# Nanobody mutations against a mannose-6-phosphate isomerase-like protein

The target was a mannose-6-phosphate isomerase-like protein (cupin superfamily) from Kribbella.

Target sequence: MTNEPIDLRAVLKTFDELWSPRIAARINDYDVRVTHVAGSYIWHVHETTDEFFLVLEGELSIALRDPDERVVSLTPGTVFVVPRGVYHRPFSDAGADIVVIDPAGTPTTGDTHDTLPDHIRTSTGIPLD

Starting nanobody, numbered sequentially along the chain: QVQLVESGGGLVRTGGSLRLSCAASGSDFTIILFKWYRQAPGLQREWIATIYRNGRTRYASSVEGRFTGSRENEETVYLYLNNLEPEDTAVYYCEVQLGETGEQYWGQGTQVTVSS

The two are predicted to dock like this:
């Protein structure tokens, strides 16, 4: 295994699926995941883990219940960490390419979620080949 | 319901150019993105471009620098195919995804043939 820099934008060019994170790197027990997003994800929560979001390109919004409902907006270069136990729903009307950092094995749909719409599938991240 | 019509395909010589279009019609929808795919005979369908609602574009490595996508309006996109090569011969398909439902709709495709 060669430890070389990973071009995240190059990884993002290898797939077109939305909400389908690829594991670009690992640090300690955490995945550095990259994904294309557009439209709305679902309300979900990670009870025991924080979730890191960074926008590489495009615009991301995150609806939160913290404790009142509010929305945060991220532009390229912007970071936001959703604290554990906070329900949230990422969405992007204009589309975005994002970095998400979660513990390895973390499902994209969280510990608790509503019934999944047809276009959303639970993922724990797809390794690069 | 959403209906998609691709057009602009045809026969061109190597080095030639074409403009493909994809027009969506129907009522009460918001399209968050358009995608272009192609399928050459005997091969799997290949993603080639995504055009987002704000006009931002992404391209597969195989076509970057030669193909350019643009969004004419909320319901119509173009794909400009430049410096075409015989390996670009394929049926080109348009797909849309709706924001509220995540529903995906496909067109019937338009043939592009590149001759030497």
């Amino acid at each position: 295994m060669t430890n070389e820099p990973i071009d995240l934008r190059a990884v993002l060019k290898t797939f077109d699926e939305l909400w389908s994170p690829r594991i670009a790197a690992r640090i300690n027990d955490y995945d550095v995941r990259v994904t294309h997003v557009a439209g709305s994800y679902i309300w979900h929560v990670h009870e025991t883990t924080d979730e890191f979001f960074l926008v590489l390109e495009g615009e991301l919004s995150i609806a939160l219940r913290d404790p009142d409902e509010r929305v945060v907006s991220l532009t390229p270069g912007t970071v936001f960490v959703v604290p554990r136990g906070v329900y949230h729903r990422p969405f992007s009307d204009a589309g975005a390419d994002i970095v998400v950092i979660d513990p390895a094995g973390t499902p994209t749909t969280g510990d608790t979620h509503d019934t999944l719409p047809d276009h959303i599938r639970t993922s724990t991240g797809i390794p690069l080949d | 319901q959403v209906q998609l019509v691709e057009s602009g395909g045809g026969l061109v010589r190597t080095g030639g150019s074409l403009r493909l279009s994809c027009a969506a019609s129907g009522s009460d929808f918001t399209i968050i993105l358009f995608k272009w795919y192609r399928q050459a005979p005997g091969l799997q369908r290949e993603w080639i471009a995504t055009i987002y609602r704000n006009g931002r574009t992404r391209y597969a490595s195989s076509v970057e620098g030669r193909f350019t996508g643009s969004r004419e309006n909320e319901e119509t996109v173009y794909l400009y195919l430049n410096n075409l090569e015989p390996e670009d011969t394929a049926v080109y398909y348009c797909e849309v995804q709706l924001g509220e439902t995540g529903e995906q709709y496909w067109g019937q495709g338009t043939q592009v043939t590149v001759s030497s």

None of these binders was made or assayed, so all structures and effects on binding are computed predictions.

## K35S

K35S, in the binder's CDR1, was expected to reduce affinity sharply. K35 had formed a salt bridge with target D16 and a hydrogen bond to its backbone. Serine is short and uncharged, so it probably could replace neither, and the mutant could not be placed reliably on the target.

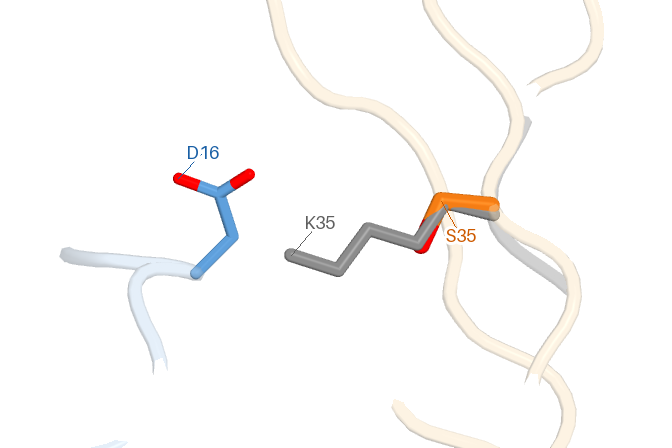
K35S beside target D16, with the old side chain in gray, the new one in orange and target residues in blue. These views use one predicted model apiece and draw its polar contacts as dashes; the text follows the consensus of the predictions, so the two can differ.

## Y52F

A large drop in affinity was predicted for Y52F in CDR2. The tyrosine had rested against target loop residues A94 and G95, whereas the mutant had no dependable binding position. Phenylalanine keeps the ring and lacks only the hydroxyl, which suggested that this group mattered, although the packing contacts did not reveal why.

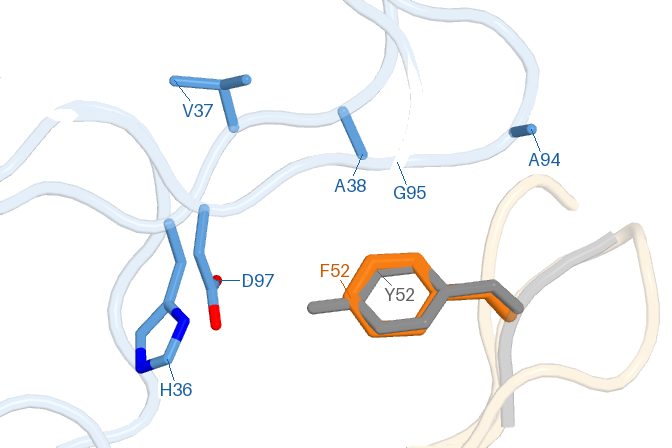
Y52F with target H36, V37, A38, A94, G95 and D97.

## K35Q

K35Q was also expected to reduce affinity greatly. Glutamine is longer than serine and can donate hydrogen bonds, but it cannot reproduce lysine's salt bridge to target D16. No convincing complex emerged, hinting that polarity without charge was insufficient.

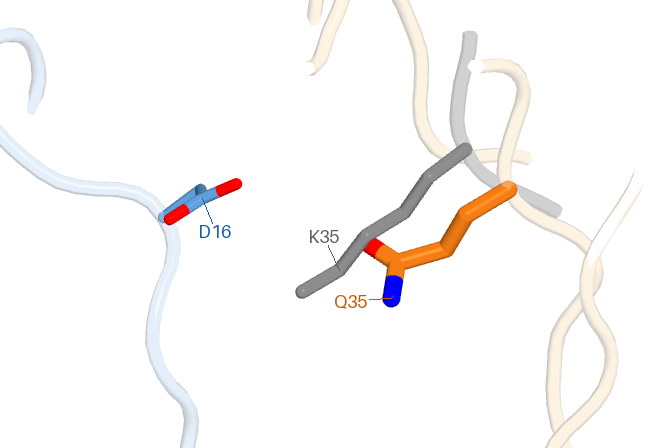
K35Q with target D16.

## Y52N

With Y52N, predicted affinity fell steeply. Asparagine offers a polar group but little of the broad surface that tyrosine had laid against target A94 and G95. The mutant's placement was uncertain, so lost packing was only a plausible explanation.

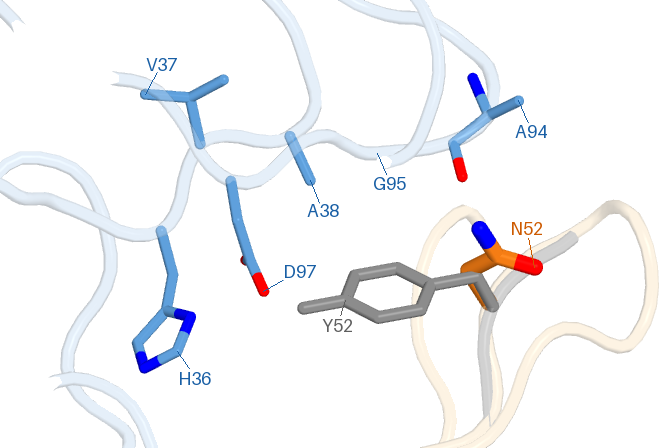
Y52N, overlaid on the earlier design's pose, with target H36, V37, A38, A94, G95 and D97.

## Q97L

The CDR3 mutation Q97L was expected to enhance affinity. The binder's glutamine had only grazed target L18 and H119, while leucine settled against target A38. A nonpolar side chain probably suited alanine's methyl group better than an amide did. This mutant replaced the starting design as the current lead.

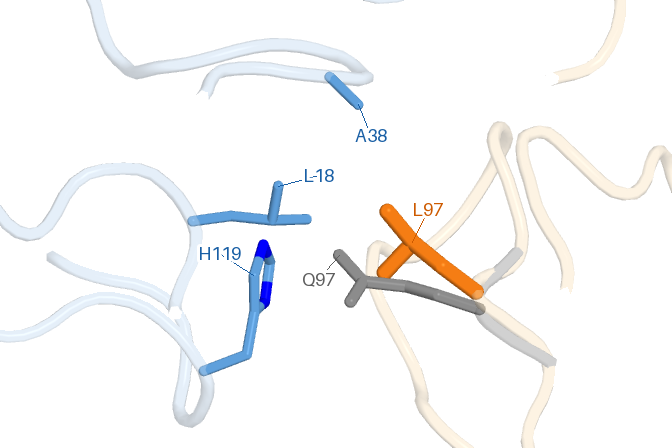
Q97L with target L18, A38 and H119.

## Q104F

Adding Q104F, also in CDR3, raised predicted affinity further. Q104 had made no lasting contact with the target, and phenylalanine brushed target L18. Binder I32 also gained packing against target G39, so the benefit may have come from a better overall fit as well as from the ring's light hydrophobic contact. The current lead now carried Q97L and Q104F.

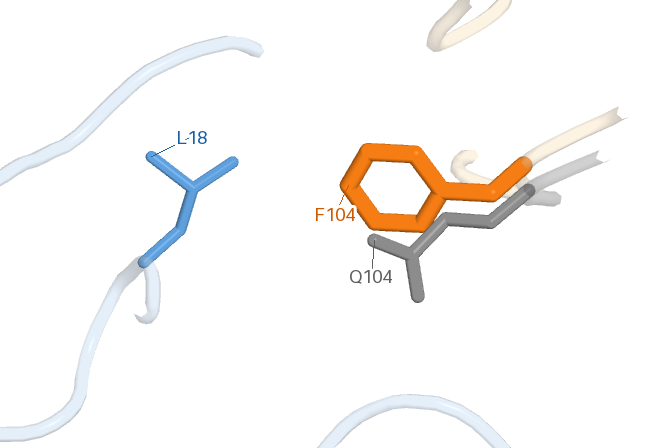
Q104F with target L18.

## R56Y

R56Y in CDR2 was expected to reduce affinity severely. R56 had lain against target E57 and formed salt bridges with both E57 and target D97, acidic residues on strands. Tyrosine supplies bulk but no positive charge, which may be why the mutant found no reliable binding arrangement.

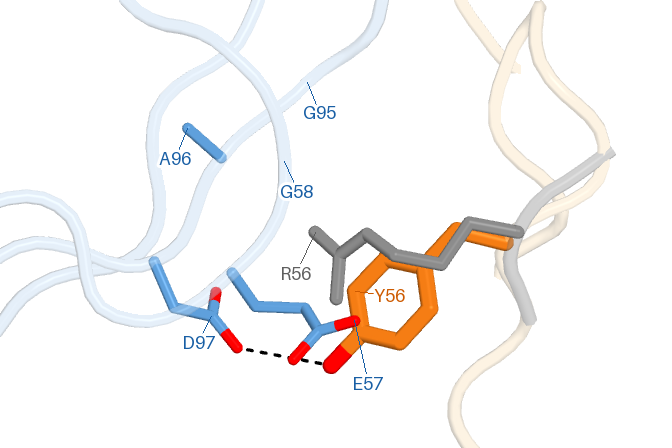
R56Y with target E57, G58, G95, A96 and D97.

## Y52N with Q97L and Q104F

Introduced into the current lead, Y52N again brought a large predicted loss of affinity. Without the tyrosine against target A94 and G95, the complex could not be modelled with confidence. The CDR3 mutations evidently did not compensate.

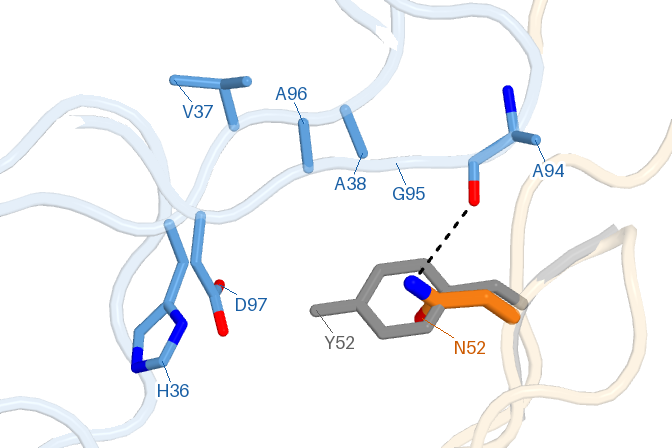
Y52N with target H36, V37, A38, A94, G95, A96 and D97.

## K35N

Affinity was expected to be greatly reduced by K35N. Lysine's salt bridge and backbone hydrogen bond to target D16 disappeared, and asparagine kept no stable contact with the target. Like serine and glutamine, it is neutral and shorter than lysine, so charge, reach or both were probably needed.

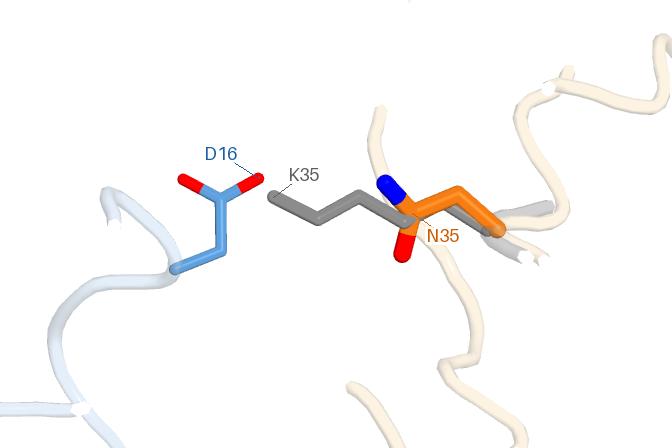
K35N with target D16.

## R56S

R56S lowered predicted affinity by a wide margin. Serine has neither the length to lie along target E57 nor the charge to pair with target E57 and D97, and the binding position became uncertain. Since large and small neutral replacements had fared similarly, the missing salt bridges were the likeliest common cause.

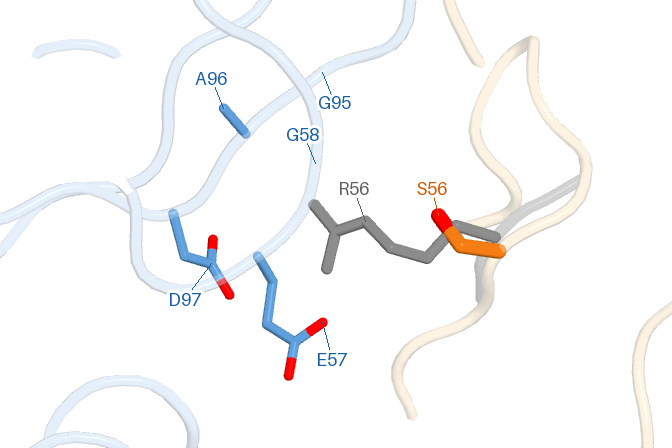
R56S with target E57, G58, G95, A96 and D97.

## Y52I

For Y52I, the expectation was much weaker affinity. Isoleucine is hydrophobic, but its branched shape differs from the flat ring that had covered target A94 and G95, and no trustworthy complex was obtained. Taken with phenylalanine and asparagine, this suggested that the site favored tyrosine's ring and hydroxyl together.

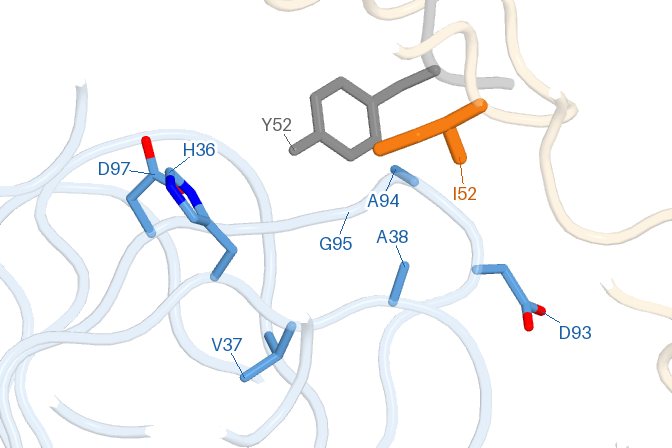
Y52I with target H36, V37, A38, D93, A94, G95 and D97.

## I32T

I32T in CDR1 was expected to reduce affinity, though less drastically than the mutations at binder positions 35, 52 and 56. Isoleucine had nestled against target A38, G39 and D93, while threonine retained only A38. The smaller, more polar side chain apparently filled the space between these loops less well. The current lead kept I32.

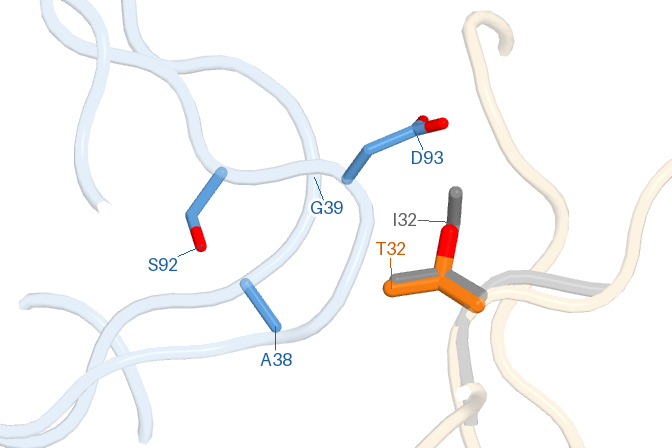
I32T with target A38, G39, S92 and D93.

## G102N

Predicted affinity rose with G102N in CDR3. Glycine had made only glancing contact with target H119. Asparagine lay against target S40 and hydrogen-bonded to its backbone, while its own backbone bonded to H119. Neighboring binder E103 also came to rest against target D118 and bonded to its backbone, despite their both being negatively charged. The new hydrogen bonds and packing seemingly outweighed that repulsion, and G102N joined Q97L and Q104F in the current lead.

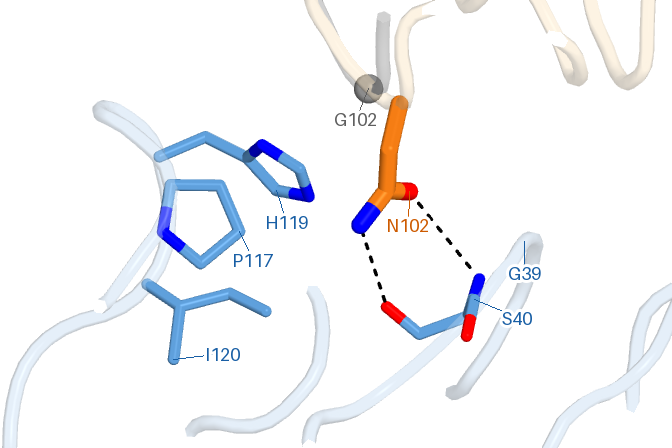
G102N with target G39, S40, P117, H119 and I120.

## L33F

The CDR1 mutation L33F was expected to reduce affinity substantially. Phenylalanine preserved leucine's contact with target L18 and also reached target A38, and binder N102 gained packing against target H119. However, binder I32 lost A38, and binder E103 lost its hydrogen bond to target D118 as their like charges separated. The larger ring may have crowded its neighbors out of useful contacts, so the current lead kept L33.

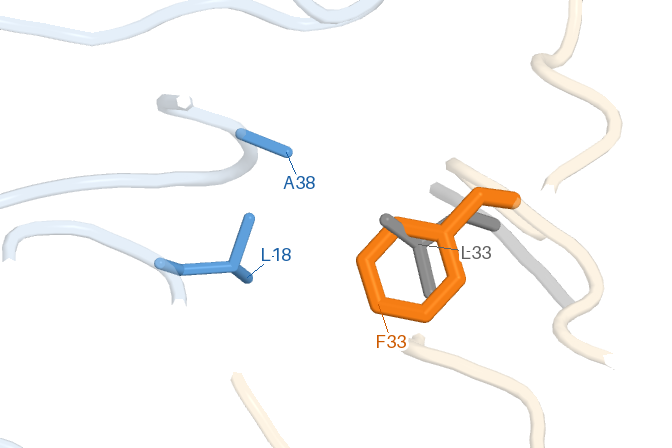
L33F with target L18 and A38.

## N102H

A steep fall in affinity was predicted for N102H. Histidine leaned against target H119 but lost asparagine's hydrogen bonds to target S40 and H119, along with the S40 packing. Elsewhere, binder I32 lost target D93, binder L97 lost target A38, and binder E103 lost its hydrogen bond to target D118. The ring probably fitted poorly where a compact amide had held CDR3 in place, and N102 was retained.

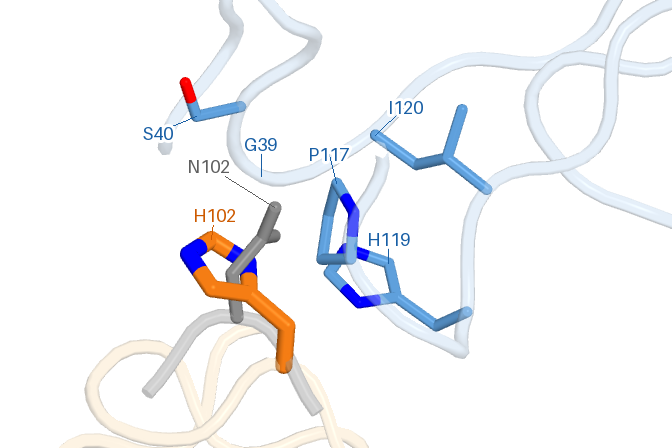
N102H with target G39, S40, P117, H119 and I120.

## N54E

N54E in CDR2 was expected to leave affinity essentially unchanged. Asparagine had sat against target A94, which glutamate only skimmed. That contact therefore seemed to contribute little, and the current lead kept N54.

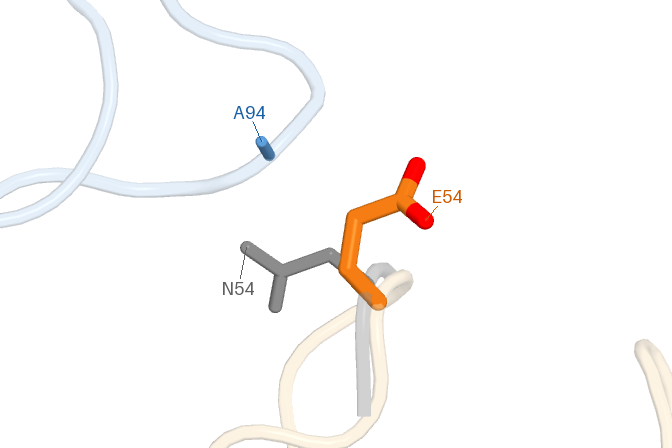
N54E with target A94.

## Final design and target preferences

The best design combined Q97L, G102N and Q104F, all in CDR3. Its predicted affinity was far higher than the starting nanobody's, and its interface was modelled with confidence.

Final sequence: QVQLVESGGGLVRTGGSLRLSCAASGSDFTIILFKWYRQAPGLQREWIATIYRNGRTRYASSVEGRFTGSRENEETVYLYLNNLEPEDTAVYYCEVLLGETNEFYWGQGTQVTVSS

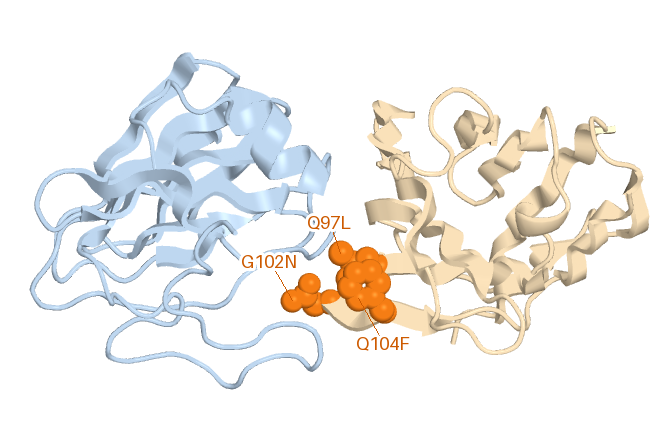
The final complex, with the target in pale blue, the binder in pale orange and side chains that differ from the start as orange spheres.

The predictions favored long, positively charged side chains opposite the target's acidic sites: binder K35 at D16, and binder R56 at E57 and D97. They also favored tyrosine at binder position 52, against target A94 and G95. The framework contributed too, with binder W47 against target D16 and binder E64 paired with target K13, as did CDR2 residue R58 at target H36, but these positions were never varied.

Around target L18, A38 and G39, the preference was for well-fitted hydrophobic side chains: binder I32, L33, L97 and F104, the last of which lay against both L18 and H119 in the final model. Binder position 102 favored a compact amide able to hydrogen-bond to the backbone of target S40, while position 54 tolerated glutamate. The changes the predictions argued against were neutral residues at binder positions 35 and 56, even a conservative replacement of Y52, a smaller polar residue at 32, and bulky rings at 33 or 102.